# Editing a minibinder against a halobacterial rubrerythrin

The target is a rubrerythrin from Halobacteria, or possibly one domain of it. The binding site is mostly helical, with a patch of leucine, isoleucine and phenylalanine side chains, charged residues on the same helices, and contributions from two loops.

Target sequence: MGNQVTSDHQLARLLQIGIVLEEVVEARAYHHYQSLEEEDRELDEELEQLLEHAAEESAEHRKRLEAVIDDLDAESIPFKDIEKLVEAKYGKTKPEDFDGVLYDQLCNEETAYKFYDDLIAGVETSDATFSVDREELLDVLRGIREEEAKGVEEVTKIMETRE

Starting binder, 89 residues: ESEEEELIEALMELIAGLSPEVKKKAIEIIKELEENPVIFRIFLTIYKLFKRFGRRGSREDDKSLLRAMLIVLGEDDEFVKEIFEELDQ

Co-folded model of the target and the binder:
């Protein structure tokens, strides 16, 4: 009973799901932008720089999450099972124009923010003893959440200038 | 009536074809999900993301979500693998 993450096992698995979300964000936004018509891309260098930076941030978030997972007393999810999660996402839909790419990026940043927000709440309310320091874990997650919130703000600003 | 009910219904439909013993274990894990609001909200967030980017009514998206849920909530990796094997048939 309760709103909480209860073990190293659950925590590690939730962090690995976070890695899947980061891969979805990185692969989808960057790849879809690269598929736009050349004339659309040349008009929006600011968006290109934003998406490239977001992809770099997602890679850093994965490294931070992997470092925490390595310190937990839990077995990693087999890579084959992670591939299945990623395969279900790739290539299913893609935006047809610049506004669609921008909207996808906003949705991805908001989804990631909500994921980390819920995970932080689950760790904060937990009575469990984890193999990692609780405050160090929360600092990692809160740092990532802040970066996702800034990403939402950055995308929103570009959307406002295009109106 | 809600996205929460929609998620549970999708999971129940997905497991309906499993063997009786494997289905019983999967149902217990789904009930455990409902009893942990934090973890439930996390999977609901992922479900909404999958539905926005996936084809409407995609069984493969629902399978991916069920796999993620079983990996998080399942205590026995061997039973989780057994469920995956039956789902892939």
């Amino acid at each position: 009973m309760g709103n909480q993450v209860t073990s190293d096992h659950q925590l590690a698995r939730l962090l690995q799901i976070g890695i899947v979300l980061e891969e979805v964000v990185e692969a989808r936004a960057y790849h879809h932008y690269q598929s736009l018509e050349e004339e659309d891309r040349e008009l929006d260098e600011e968006l290109e720089q934003l998406l490239e930076h977001a992809a770099e941030e997602s890679a850093e978030h994965r490294k931070r999450l992997e470092a925490v997972i390595d310190d937990l007393d839990a077995e990693s999810i087999p890579f084959k099972d992670i591939e299945k999660l990623v395969e279900a996402k790739y290539g299913k839909t893609k935006p047809e124009d610049f506004d669609g790419v921008l909207y996808d990026q906003l949705c991805n940043e908001e989804t990631a923010y909500k994921f980390y927000d819920d995970l932080i709440a689950g760790v904060e309310t937990s009575d469990a003893t984890f193999s990692v320091d609780r405050e160090e874990l929360l600092d990692v997650l809160r740092g990532i959440r802040e970066e996702e919130a800034k990403g939402v703000e950055e995308v929103t600003k570009i959307m406002e200038t295009r109106e | 009536e809600s996205e929460e009910e929609e998620l549970i219904e999708a999971l129940m439909e997905l497991i309906a074809g499993l063997s009786p013993e494997v289905k019983k274990k999967a149902i217990e894990i789904i009930k455990e999900l409902e009893e942990n609001p934090v973890i439930f909200r996390i999977f609901l967030t992922i479900y909404k993301l999958f539905k926005r980017f996936g084809r409407r009514g995609s069984r493969e998206d629902d399978k991916s979500l069920l796999r993620a849920m079983l990996i998080v909530l399942g205590e026995d990796d061997e039973f989780v693998k057994e469920i995956f094997e039956e789902l892939d048939q």

The binder meets the target mainly through its third and fourth helices. All structures and binding effects described here are predicted by computation, and none is measured. Each step is compared with the reference, meaning the best design so far, and its edits are carried forward only if predicted binding improves.

## 1. Aspartate 77 to glutamate and aspartate 88 to glutamate

Both edits lie in binder helix 5. Asp77 sits near the similarly charged Glu75 of the target, while Asp88 makes no consistent contact. Predicted affinity is about maintained, and the starting design remains the reference. Neither glutamate engages the target, so relieving the close approach of negative charges appears to be worth little.

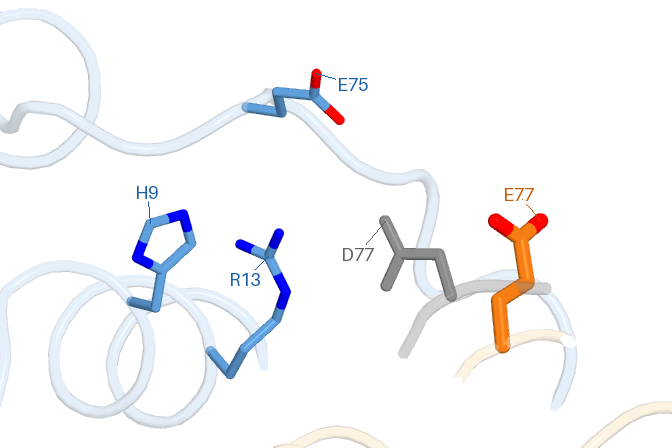
Aspartate 77 to glutamate, with the old side chain in gray, the new one in orange, and target His9, Arg13 and Glu75 in blue. The close-ups each come from a single predicted structure, whose polar contacts are dashed; only those that persist from model to model count as bonds in the text.

## 2. Valine 72 to leucine

Val72, in binder helix 4, rests against target Arg13 and Leu14. Put simply, leucine here is predicted to make the binder hold less tightly. Leu72 also reaches target Ile17, but binder Phe43 loses that residue, binder Ser64 leaves target Leu85, and binder Ile71 loses its backbone hydrogen bond to target His9. The larger side chain probably disturbs an already close fit.

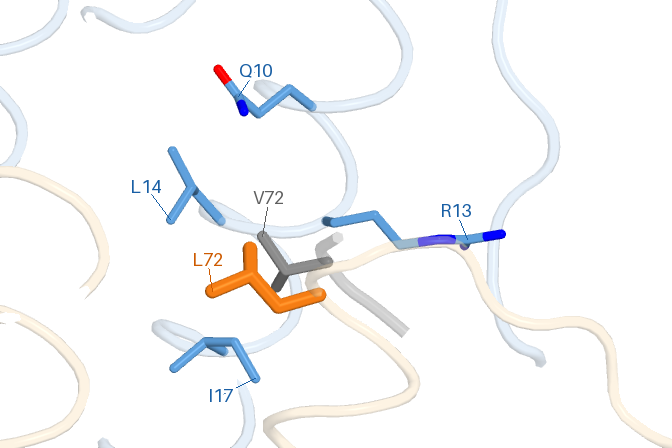
Valine 72 to leucine, with target Gln10, Arg13, Leu14 and Ile17.

## 3. Valine 38 to arginine

Arginine replaces Val38, which lies early in binder helix 3 against target Asn3 and Gly122. The predicted outcome for binding is a decline. Arg38 retains Asn3 and forms a salt bridge with target Asp118, but the Gly122 contact disappears, as does the hydrogen bond from binder Asn36 to target Gln4. The new ion pair may not repay the cost of accommodating a long, charged side chain.

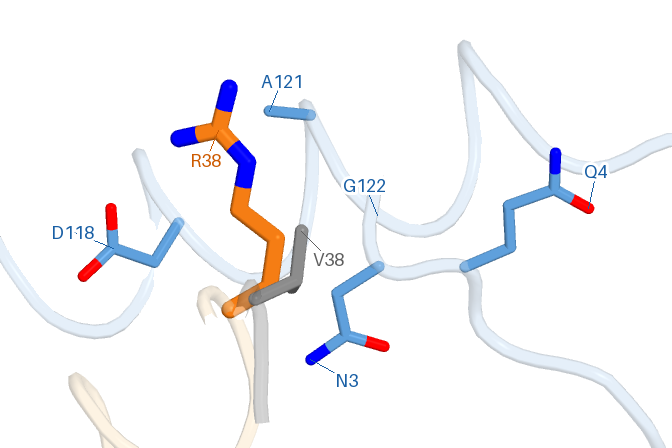
Valine 38 to arginine, with target Asn3, Gln4, Asp118, Ala121 and Gly122.

## 4. Arginine 41 to glutamate

Arg41, in binder helix 3, forms a salt bridge with target Asp118. As a variant of the reference, the glutamate design is predicted to be a weaker binder. It adopts a different pose, with Glu41 against target Lys89. Reversing the charge would turn attraction to Asp118 into repulsion, which plausibly disfavors the original arrangement.

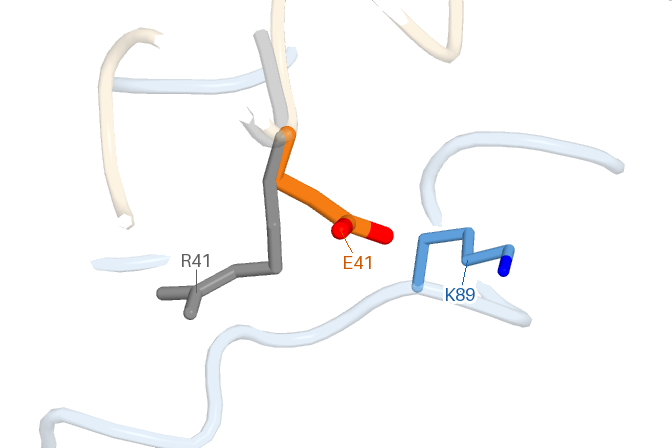
Arginine 41 to glutamate, with the old binder superimposed on the new pose and target Lys89 shown.

## 5. Glycine 54 to serine and methionine 69 to valine

Binder Gly54 lies in the loop after helix 3 and Met69 in helix 4, neither in sustained contact with the target. Computed affinity improves, and this design becomes the reference, carrying both edits forward. Ser54 only grazes target Lys92 and Thr93, and Val69 has no regular partner, so the contacts do not explain the gain. A less flexible loop or altered internal packing might contribute, but neither edit can be credited alone.

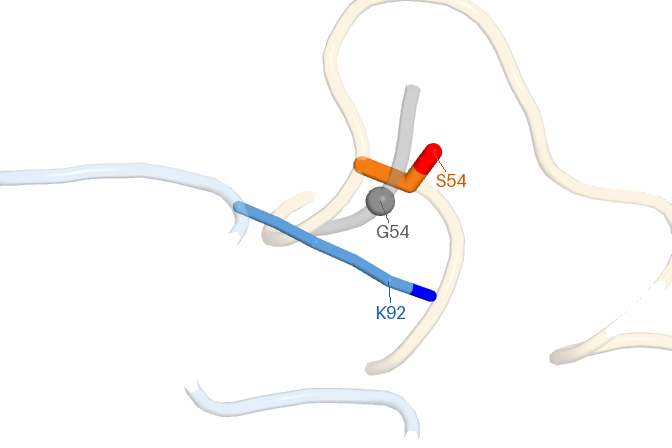
Glycine 54 to serine, with target Lys92.

## 6. Isoleucine 46 to alanine

Ile46, in binder helix 3, makes only marginal contact with target Ile17. Shortening it to alanine makes the modelled binding far weaker. Ala46 no longer engages the target and binder Val38 loses target Gly122, although binder Arg52 gains a hydrogen bond to the backbone of target Asp104. These changes seem too modest for so large an effect, and the isoleucine may instead support the packing that positions the binding helices.

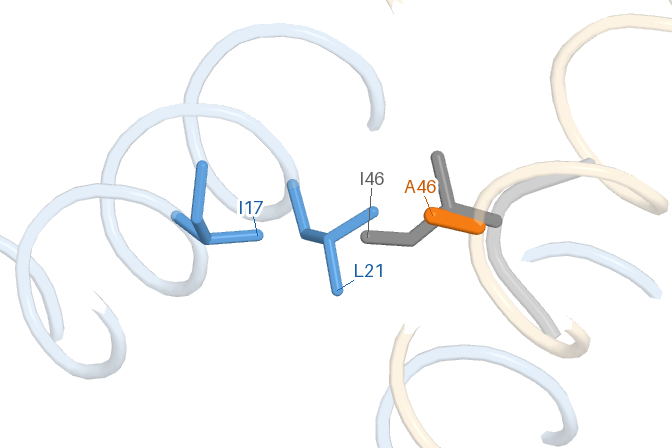
Isoleucine 46 to alanine, with target Ile17 and Leu21.

## 7. Isoleucine 71 to aspartate

Aspartate replaces Ile71 of binder helix 4, which lies against target Arg13 and Ile82. The predicted outcome is essentially no change, and the edit is not kept. Asp71 stays against Arg13 and makes a backbone hydrogen bond to target His9, while binder Ile46 settles onto target Ile17. The positive charge of Arg13 may help this position tolerate an acid.

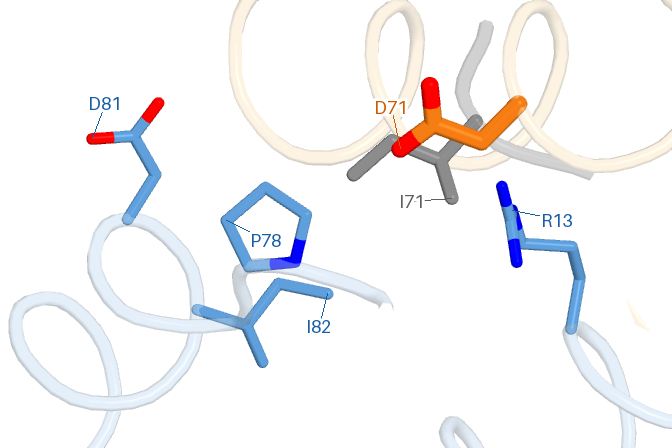
Isoleucine 71 to aspartate, with target Arg13, Pro78, Asp81 and Ile82.

## 8. Asparagine 36 to valine

Asn36, in the binder loop before helix 3, hydrogen-bonds to the backbone of target Gln4. The valine variant is predicted to bind about as well as the reference. Val36 gives up that bond and only brushes target Gly2, Asn3 and Gln4, while binder Ile39 gains contact with target Leu14. Either the bond contributes little or the added packing offsets its loss.

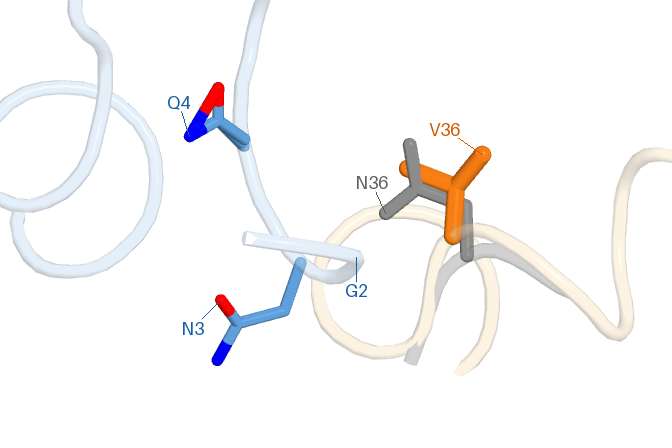
Asparagine 36 to valine, with target Gly2, Asn3 and Gln4.

## 9. Phenylalanine 84 to isoleucine

Phe84, in binder helix 5, leans on target Asp81. With isoleucine, predicted affinity is roughly maintained. Ile84 has no lasting contact with the target, which suggests that an aromatic ring beside this carboxylate adds little.

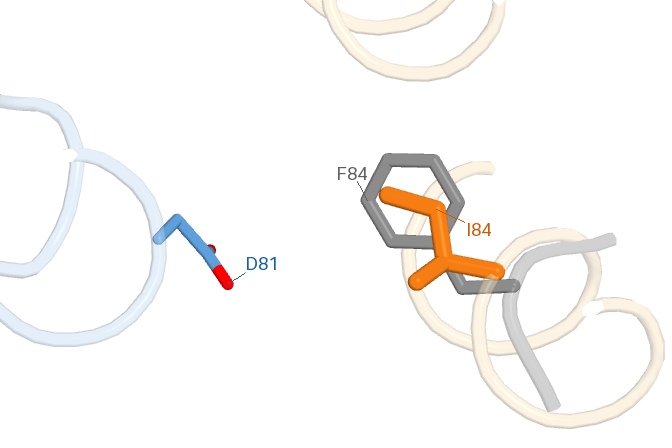
Phenylalanine 84 to isoleucine, with target Asp81.

## 10. Leucine 49 to histidine

Leu49, in binder helix 3, sits against target Thr111. With histidine, the binder is expected to hold much as before. His49 contacts and hydrogen-bonds to target Asn108 and Thr111. Among other shifts, binder Thr45 gains a hydrogen bond to target Asp118, and binder Phe53 loses target Val24. Polar groups must shed water to pair at an interface, which may explain why the added bonds bring no net gain.

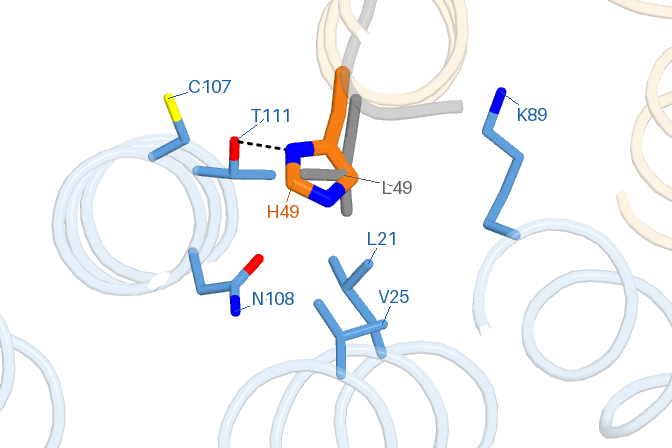
Leucine 49 to histidine, with target Leu21, Val25, Lys89, Cys107, Asn108 and Thr111.

## 11. Valine 38 to alanine

Binder Val38, in contact with target Asn3 and Gly122, is trimmed to alanine. The computed outcome is no appreciable change in binding. Ala38 lightly touches target Gln4, Asp118 and Gly122, and binder Ile39 now meets target Leu14. The decline in step 3 therefore seems to reflect the arrival of arginine more than the loss of valine.

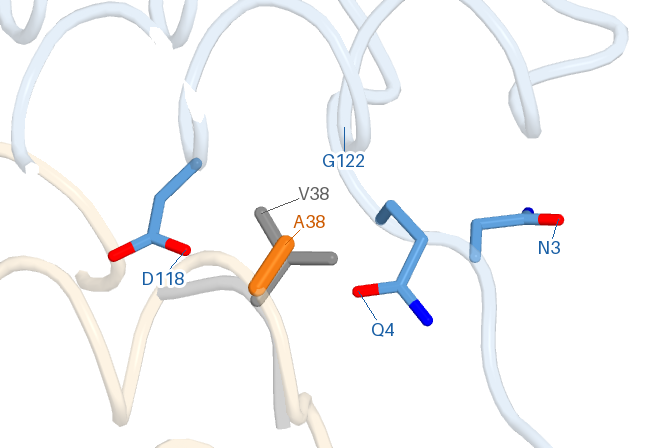
Valine 38 to alanine, with target Asn3, Gln4, Asp118 and Gly122.

## 12. Valine 38 to leucine and phenylalanine 53 to tryptophan

Binder Val38 contacts target Asn3 and Gly122. At the other end of helix 3, Phe53 lies against target Val24, Arg28 and Lys89, with a backbone hydrogen bond to Thr93. The double variant is predicted to be about as effective as the reference.

Leu38 adds target Gln4, Asp118 and Ala121. Trp53 exchanges target Lys89 for Val25 and adds a hydrogen bond to target Asn108, but binder Ile42 loses target Leu119. Gains at the ends of the helix may be offset in its middle, although the edits' separate effects are unknown.

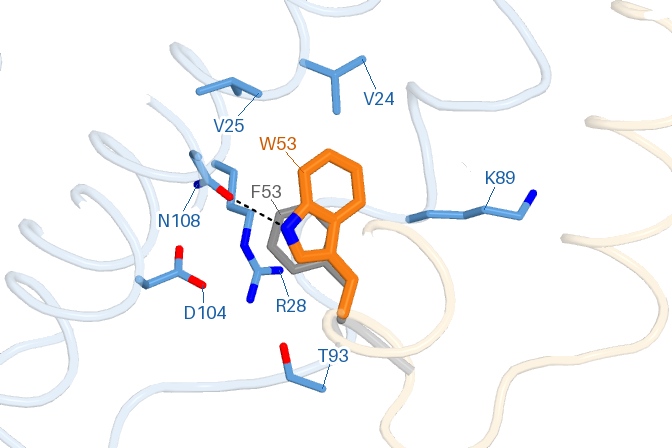
Phenylalanine 53 to tryptophan, with target Val24, Val25, Arg28, Lys89, Thr93 and Asn108.

## 13. Isoleucine 46 to phenylalanine and valine 72 to aspartate

Binder Ile46 skims target Ile17, and binder Val72 rests on target Arg13 and Leu14. With both replaced, predicted affinity is far worse. The binder cannot be placed reliably, so its new contacts are unknown. A charge beside nonpolar Leu14 and crowding by the new ring are both plausible causes, and this step cannot separate them.

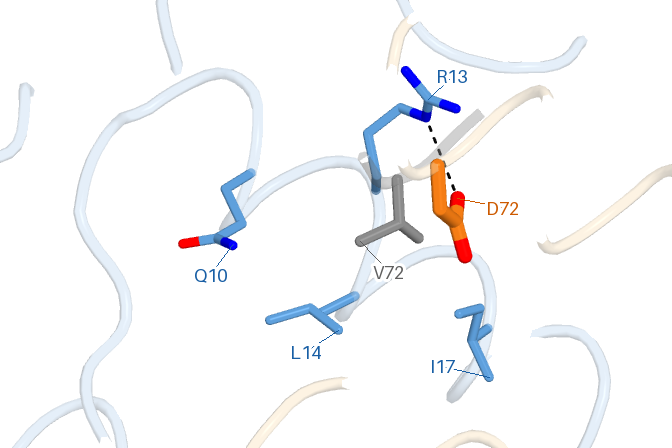
Valine 72 to aspartate, with target Gln10, Arg13, Leu14 and Ile17.

## 14. Isoleucine 39 to threonine and arginine 55 to alanine

Ile39, in binder helix 3, has faint contact with target Gln4 and Gln10, while binder loop residue Arg55 has no regular target partner. Together the edits are predicted to loosen binding. Thr39 just reaches Gln4, and Ala55 meets target Lys92. Binder Asn36 and Val72 gain packing against target Gln4 and Gln10, respectively, but binder Val38 and Phe53 lose target Asn3 and Val24. Helix 3 may sit less well, through either edit or both.

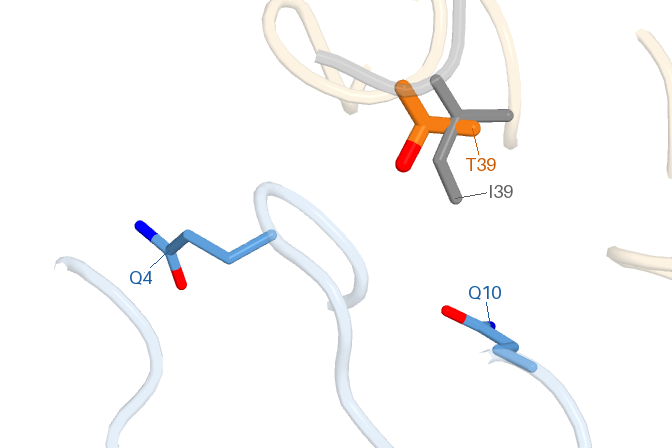
Isoleucine 39 to threonine, with target Gln4 and Gln10.

## 15. Asparagine 36 to aspartate and serine 64 to proline

The binder changes at Asn36, which bonds to the backbone of target Gln4, and at Ser64 in helix 4, which touches target Leu85. The predicted outcome is a decline. Asp36 loses the bond and lies against target Asn3, and Pro64 retains Leu85. Binder Ile39 gains target Leu14, while binder Ile42 loses target Leu119. Since step 8 tolerates loss of the same bond, the likelier causes are the new charge, distortion of the helix by proline, or both.

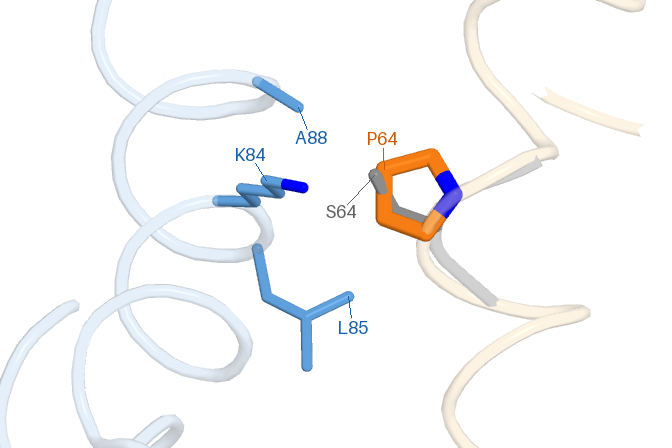
Serine 64 to proline, with target Lys84, Leu85 and Ala88.

## 16. Phenylalanine 53 to isoleucine

Binder Phe53 contacts target Val24, Arg28 and Lys89, and its backbone bonds to target Thr93. The isoleucine variant is predicted to be a stronger binder and becomes the reference. Ile53 keeps these interactions except the one with Val24, so added contact does not explain the gain. A smaller aliphatic group may fit more easily against the long arginine and lysine side chains.

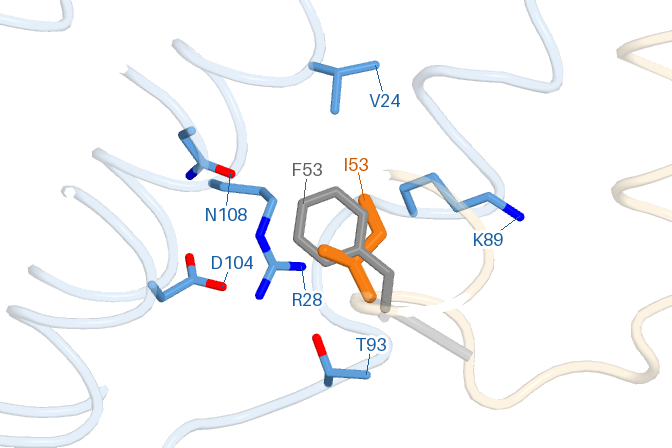
Phenylalanine 53 to isoleucine, with target Val24, Arg28, Lys89, Thr93, Asp104 and Asn108.

## 17. Glutamate 60 to lysine

Glu60, in binder helix 4, makes no persistent contact with the target. With lysine, predicted affinity is about maintained, and the reference stands. Lys60 forms a salt bridge with target Glu87, but the bridges from binder Asp61 to target Lys89 and from binder Asp77 to target Arg13 are lost, along with binder Phe50's contact with Lys89. The gain and the losses may roughly cancel.

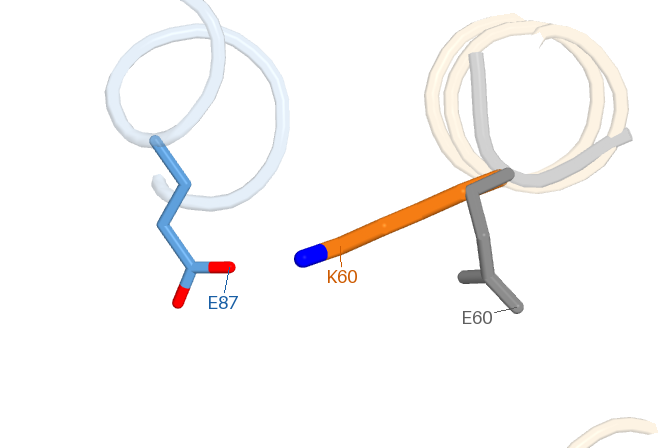
Glutamate 60 to lysine, with target Glu87.

## The best design and what the target wants

The best design comes from step 16 and carries glycine 54 to serine, methionine 69 to valine and phenylalanine 53 to isoleucine. It is predicted to bind far better than the starting design, and its interface is modelled with confidence.

Final sequence: ESEEEELIEALMELIAGLSPEVKKKAIEIIKELEENPVIFRIFLTIYKLFKRISRRGSREDDKSLLRAVLIVLGEDDEFVKEIFEELDQ

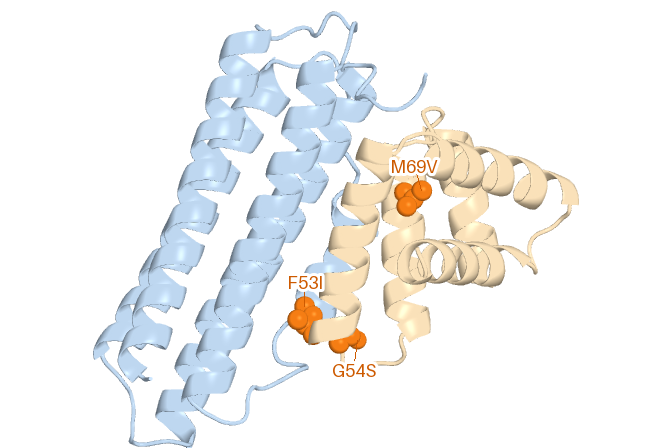
The whole final complex, with the target in pale blue, the binder in pale orange, and side chains that differ from the start as orange spheres.

The predictions favor a closely fitted nonpolar center. Binder Ile42, never edited here, lies on target Leu14, Phe115 and Leu119, while binder Ala68 meets target Ile17 and binder Val72 meets target Arg13 and Leu14. Among the residues tried, valine is preferred at binder position 72 and isoleucine at 46, despite the latter's scant direct contact.

Around this center, they favor a positive side chain at binder position 41, facing target Asp118, and isoleucine over an aromatic ring at 53. Binder Ser54 and Val69 are supported only as a pair. Salt bridges from binder Arg52 to target Asp104 and from binder Asp61 to target Lys89 also appear in the final model, though neither is tested directly. Binder positions 36, 38, 49, 60, 71, 77, 84 and 88 each tolerate some substitution without predicted benefit.

The predictions argue against reversing the charge at binder position 41, shrinking 46 to alanine, enlarging 72 to leucine or placing arginine at 38. They also disfavor the binder combinations Phe46 with Asp72, Thr39 with Ala55, and Asp36 with Pro64. An extra hydrogen bond or salt bridge does not by itself improve predicted binding here, and it often comes with lost contacts elsewhere.